# Mutating a minibinder against the tRNA modification GTPase MnmE

The target is MnmE from Bacteroidota, possibly a single domain of it, and the starting design is a helical minibinder of 83 residues.

Target sequence: MNQDTICAMATAQGGAIGLIRISGSNAIGIADNLFAPAGNDKNFKSQKPYTLTFGRIFSGEEMIDEVLVSLFRSPHSYTGEDSVEITCHGSPYIMQQIMQLLIVNGCRVARPGEYTQRAFLNGKMDLSQAEAVADLIASSSASMHRLAMRSCMICCMM

Starting design: DDASLEDIIDRVAEEFKDDDDMQRALEELRKLVEKRGKEAANRRFRAFLKENASALAELRRNYDERTAEAIALFFFYKSLKRQ

Here is the predicted structure of the unmutated complex.
């Protein structure tokens, strides 16, 4: 299935730490266009899942921030799609610049609940689980159980 | 919970001993801790953790404890460098 690639801020702007998530068939390719790993021997596309790679995000020749990036490959991700997480400085300027770069390079901003919808459609959760996440969002509490990645869904709805 | 900044640095250094970039960053962090004083650095680190509690909680949902600590130390180091 060829679904468009979405992105969202997973954390509020203004702190020292910002988290941006990307999900979809082009997630890894789009991130690869923007992210330069610090080590000369490292190839982002061959990075082991669930590991962190230090490097830099560029807009053309301009370095935007030093970041930590991890990737997740289908079906071993929250949504069941290829996914990338970028951890950057949480300033509004940095986070907005990275989001704009992702959009210009082919991402769409996720709609509320869209990560959950994709997870459900890809068989990563059943309807009861999807409804439980919606209830947690309504309660404004992030009391998580087996859904360690449920906060991704909550944050992208913001 | 009661672990000092130095204890967390040591735990992360051991976990990621084969990561040259992490080792270099931790070495620079150790130098800054010595320069500023251990008690002052620990106060700053606890304030940093409090200011970033929601982001850190988000990270712990995706990563194990050692990795989340490594990320926290990396951004703590960056926050000290910007002063």
């Amino acid at each position: 299935m060829n679904q468009d690639t979405i992105c969202a801020m997973a954390t509020a702007q203004g702190g020292a730490i910002g988290l941006i998530r990307i999900s979809g068939s082009n997630a890894i390719g789009i991130a690869d266009n923007l992210f330069a790993p610090a080590g000369n021997d490292k190839n982002f596309k061959s990075q082991k899942p669930y590991t962190l790679t230090f490097g830099r995000i560029f807009s053309g020749e301009e370095m935007i921030d030093e970041v930590l990036v991890s990737l997740f490959r289908s079906p071993h991700s929250y949504t069941g799609e290829d996914s990338v997480e970028i951890t950057c400085h949480g300033s509004p300027y940095i986070m907005q610049q990275i989001m704009q770069l992702l959009i210009v390079n082919g991402c769409r901003v996720a709609r509320p609940g869209e990560y959950t919808q994709r997870a459900f459609l890809n068989g990563k959760m059943d309807l009861s689980q999807a409804e439980a996440v919606a209830d947690l969002i309504a309660s404004s509490s992030a009391s998580m159980h087996r859904l360690a990645m449920r906060s991704c869904m909550i944050c992208c709805m913001m | 919970d009661d672990a000092s900044l130095e204890d967390i640095i040591d735990r992360v250094a051991e976990e990621f001993k084969d990561d040259d970039d992490m080792q270099r960053a931790l070495e620079e962090l150790r130098k800054l801790v010595e320069k500023r004083g251990k008690e002052a650095a620990n106060r700053r680190f606890r304030a940093f953790l409090k200011e970033n509690a929601s982001a850190l909680a988000e990270l712990r949902r995706n990563y194990d404890e050692r990795t989340a600590e490594a990320i926290a130390l990396f951004f703590f180091y960056k926050s000290l460098k910007r002063q």

The binder lays helices 3 and 4 across the target's strands and neighbouring loops. Its Phe48, Asn52, Ala55 and Leu56 gather around target Ile17, while its Ile71 and Phe74 cover target Leu52, Phe54 and Leu68. Salt bridges join binder Glu58 to target Arg21 and binder Lys78 to target Asp65.

All structures and binding effects here are computed rather than measured, so they may be mistaken.

## 1. Leucine 59 to isoleucine and phenylalanine 75 to alanine

When leucine 59 to isoleucine and phenylalanine 75 to alanine are introduced together, predicted binding improves. In helix 3, position 59 gives up target Leu19 and only grazes target Ile17. In helix 4, the small alanine keeps target Ile17 but loses Thr87 and Cys88.

Elsewhere, binder Asp21 and Met22 reach target Phe54, and binder Lys81 pairs with target Glu66. These gains may outweigh the losses, though neither mutation can be credited alone. Both are carried forward.

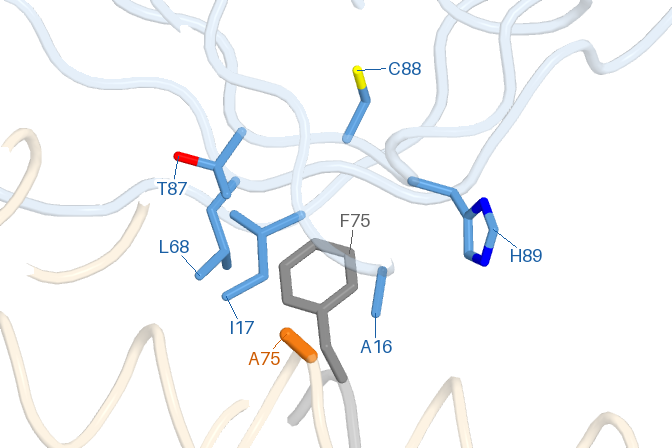
Phenylalanine 75 to alanine near target Ile17, Thr87 and Cys88, with the old side chain gray, the new one orange and target residues blue. Only one of the repeated predictions is pictured each time, with dashes for its possible hydrogen bonds; the discussion ignores those that don't recur across predictions.

## 2. Arginine 11 to alanine and asparagine 62 to threonine

Arginine 11 to alanine with asparagine 62 to threonine improves modelled binding. Binder position 11, in helix 1, makes no lasting contact either way. In helix 3, Asn62 only brushes target Arg21 and Glu85 in the running best, whereas the threonine forms a hydrogen bond to Arg21. That bond is a plausible cause, but it is not tested separately. Both mutations stay.

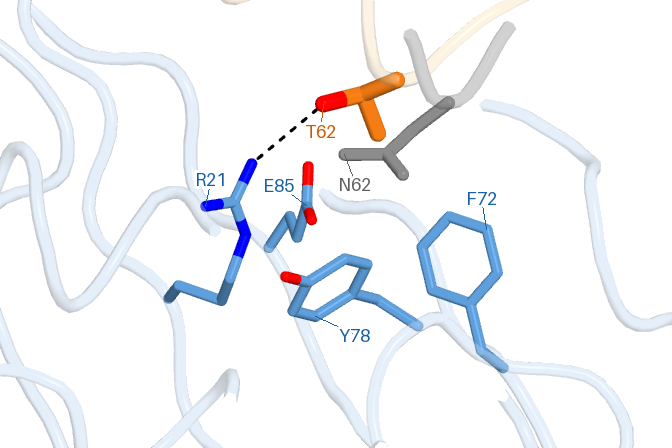
Asparagine 62 to threonine, with target Arg21, Phe72 and Glu85.

## 3. Isoleucine 71 to threonine

If isoleucine 71 is changed to threonine, the prediction is a large loss of binding. The isoleucine, in helix 4, rests on target Leu52, Leu68 and Thr87, and the variant has no reliable placement on the target. A smaller, polar side chain probably covers this mostly hydrophobic patch poorly. Ile71 remains.

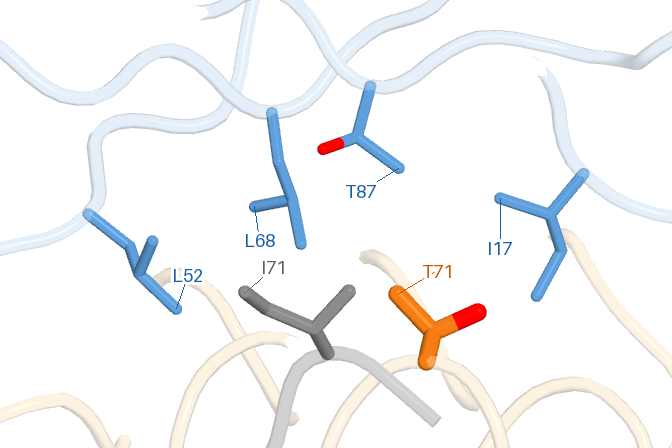
Isoleucine 71 to threonine, with target Leu52, Leu68 and Thr87.

## 4. Alanine 75 to histidine

Alanine 75 to histidine, compared with the running best, is predicted to enhance affinity. The alanine reaches only target Ile17. Histidine recovers the contacts with target Thr87 and Cys88 that the original phenylalanine made, and adds a hydrogen bond to Thr87. The site seems to suit a ring that also offers a polar partner. This variant becomes the running best.

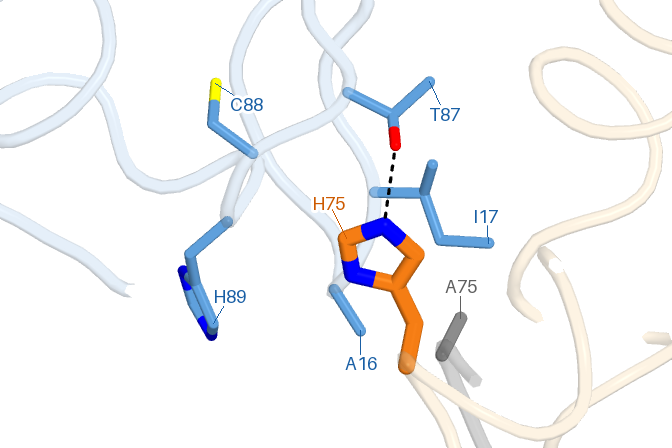
Alanine 75 to histidine, with target Ile17, Thr87 and Cys88.

## 5. Arginine 61 to asparagine and lysine 78 to asparagine

For the variant combining arginine 61 to asparagine with lysine 78 to asparagine, predicted affinity falls sharply. Position 61, in helix 3, loses only a faint contact with target Cys152. Lys78, in helix 4, has a salt bridge to target Asp65 and a hydrogen bond to the Glu66 backbone, while the short, neutral asparagine merely skims Glu66. Losing the lysine is the likelier cause, though the pairing leaves this unproven. Neither mutation is kept.

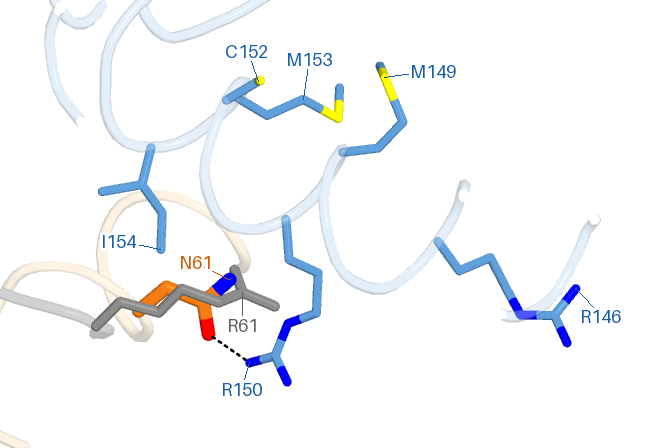
Arginine 61 to asparagine, with target Met149, Cys152 and Met153.

## 6. Alanine 3 to serine

When alanine 3 to serine is introduced, predicted binding is essentially unchanged. Neither residue makes steady contact with the target from this loop at the binder's N-terminus. The running best keeps alanine.

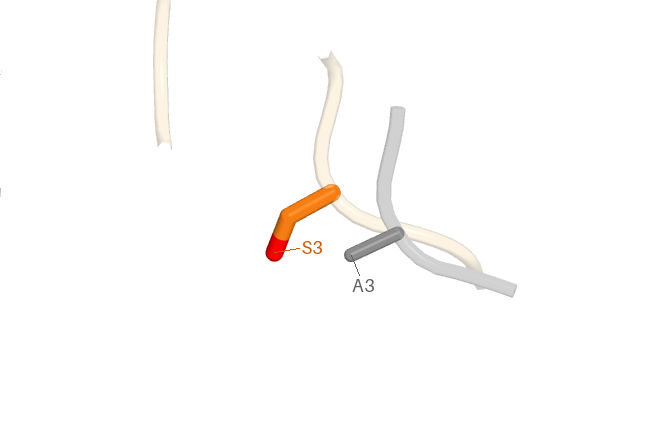
Alanine 3 to serine, with no target residue near enough to be drawn.

## 7. Phenylalanine 48 to lysine and alanine 70 to tyrosine

Phenylalanine 48 to lysine with alanine 70 to tyrosine severely impairs modelled binding. Beforehand, Phe48 in helix 3 lies against target Ala16 and Ile17, and Ala70 in helix 4 just reaches target Leu52. The variant finds no dependable binding position. A charge on the nonpolar loop, crowding by the tyrosine, or both could be responsible. Both mutations are dropped.

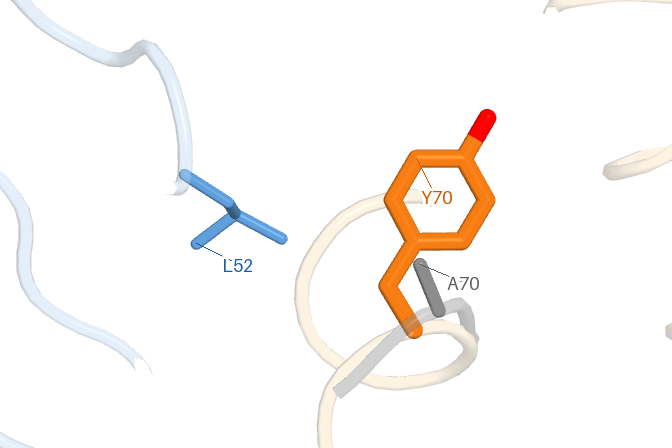
Alanine 70 to tyrosine beside target Leu52, with the variant laid onto the earlier design's pose.

## 8. Arginine 61 to lysine

If arginine 61 becomes lysine, binding is expected to stay about the same. The faint contact with target Cys152 disappears, while binder Thr62 gains contacts with target Phe72 and Glu85. That faint contact looks dispensable, which adds to the suspicion that Lys78 mattered more in variant 5. Arg61 stays.

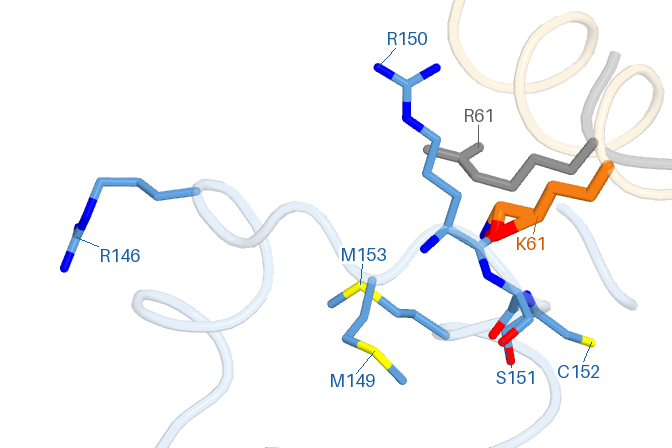
Arginine 61 to lysine, with target Met149, Cys152 and Met153.

## 9. Arginine 82 to threonine

Arginine 82 to threonine is predicted to preserve affinity. The arginine, at the end of helix 4, leans on target His89, and the shorter threonine makes no lasting contact. This peripheral interaction apparently contributes little. The mutation is not carried forward.

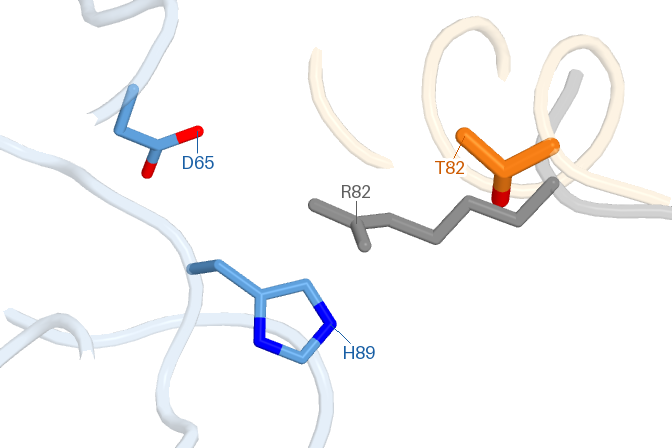
Arginine 82 to threonine, with target Asp65 and His89.

## 10. Glutamate 58 to tryptophan

For the glutamate 58 to tryptophan variant, predicted affinity drops steeply. The glutamate, in helix 3, sits against target Thr11 and forms the salt bridge with target Arg21. With tryptophan, no convincing complex emerges. The lost charge pairing is a likely reason, and the bulky ring may add to it. Glu58 is retained.

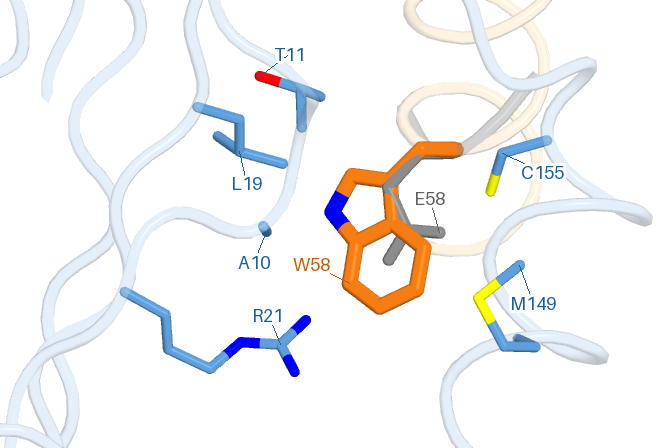
Glutamate 58 to tryptophan, with target Ala10, Thr11 and Arg21.

## 11. Threonine 62 to tyrosine

When threonine 62 to tyrosine is introduced, predicted binding weakens. The tyrosine lies against target Arg21 but lacks the threonine's hydrogen bond to it. Both residues carry a hydroxyl, so the shorter side chain may simply place it better. Thr62 stays.

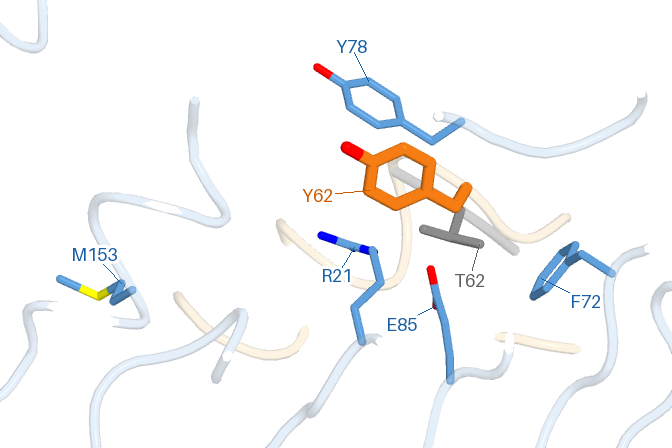
Threonine 62 to tyrosine, with target Arg21, Phe72 and Glu85.

## 12. Alanine 25 to methionine

Alanine 25 to methionine improves modelled binding. The alanine, in helix 2, has no steady contact, whereas methionine reaches target Phe54, joining binder Asp21, Met22 and Phe74. Its long, flexible, nonpolar side chain probably buries more of that aromatic ring. The mutation joins the running best.

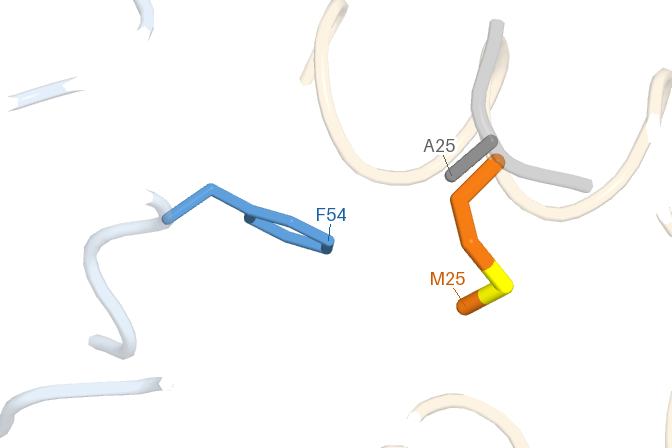
Alanine 25 to methionine, with target Phe54.

## 13. Glutamate 58 to lysine

If glutamate 58 is replaced by lysine, the prediction is weaker binding. The salt bridge to target Arg21 and the contacts with Ala10 and Thr11 are lost. The binder adopts a different pose, with the lysine against target Phe54. Like charges may repel here, but the loss with neutral tryptophan suggests that the acid itself matters. Glutamate is kept.

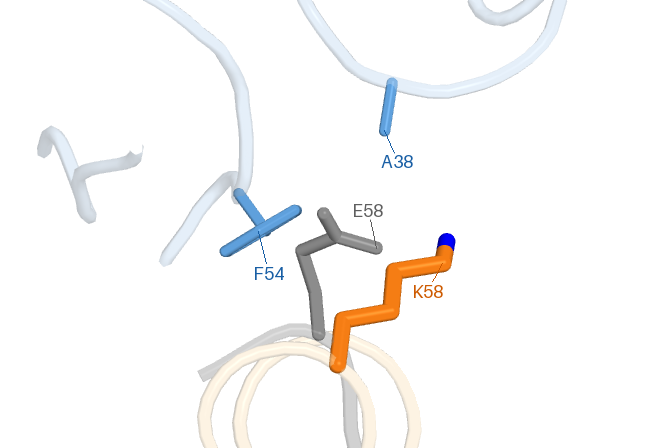
Glutamate 58 to lysine near target Ala38 and Phe54, with the old binder laid onto the new pose.

## 14. Aspartate 21 to asparagine and tyrosine 63 to phenylalanine

Aspartate 21 to asparagine with tyrosine 63 to phenylalanine is predicted to leave affinity about level. Binder position 21, in helix 2, loses a salt bridge to target Lys42 but stays on Phe54. Position 63, in the loop after helix 3, loses hydrogen bonds to target Ser70 and Glu85, yet its ring contacts both, along with Phe72.

Binder Ile59 and Thr62 gain some packing, while Asn52, His75 and Lys78 lose some. The polar bonds may be dispensable, or the changes may offset one another. Neither mutation is adopted.

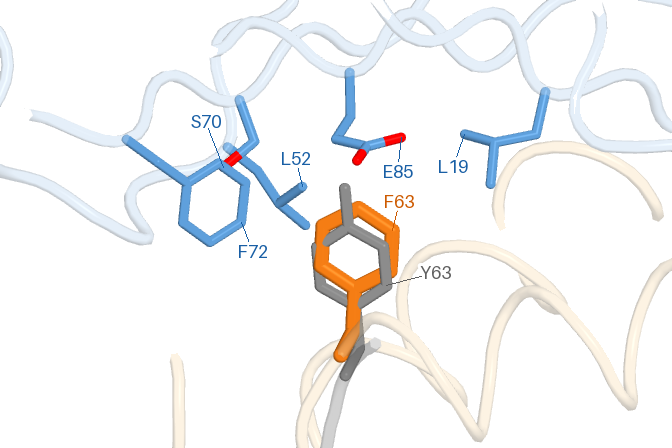
Tyrosine 63 to phenylalanine, with target Ser70, Phe72 and Glu85.

## 15. Phenylalanine 74 to methionine

For the phenylalanine 74 to methionine variant, predicted affinity goes down. This helix 4 position keeps target Phe54, Val67 and Leu68 but loses Glu66, and a new hydrogen bond from binder Arg82 to target His89 does not compensate. A broad, rigid ring probably covers these strands better than a flexible chain. Phe74 remains.

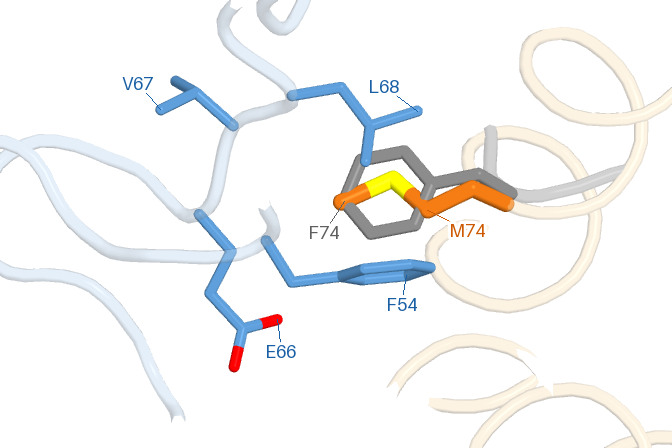
Phenylalanine 74 to methionine, with target Phe54, Glu66, Val67 and Leu68.

## The final design and what the target wants

The best design is variant 12, which differs from the start by Ala11, Met25, Ile59, Thr62 and His75. It is predicted to bind far better than the starting design, and its interface is modelled with confidence.

Final design: DDASLEDIIDAVAEEFKDDDDMQRMLEELRKLVEKRGKEAANRRFRAFLKENASALAEIRRTYDERTAEAIALFHFYKSLKRQ

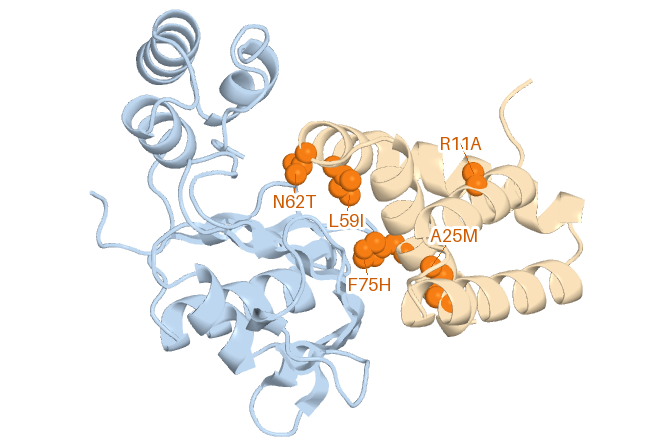
The final complex, with the target pale blue, the binder pale orange and the side chains that differ from the start as orange spheres.

The predictions favor nonpolar cover for target Leu52, Phe54 and Leu68, supplied by isoleucine at binder position 71, an aromatic ring at 74 and methionine at 25. Beside target Ile17 and Thr87, they prefer histidine to alanine at 75.

They also favor polar partners for the target's charges: glutamate at 58 and a small hydrogen-bonding residue at 62 near Arg21, and probably lysine at 78 facing Asp65. Binder Phe48 on the Ala16 and Ile17 loop is worth keeping, although it is never changed alone. Binder positions 3, 61 and 82 tolerate the single mutations tried.

The changes to avoid are a small polar residue at 71, loss of the acid at 58, a bulky ring at 62 and loss of the ring at 74.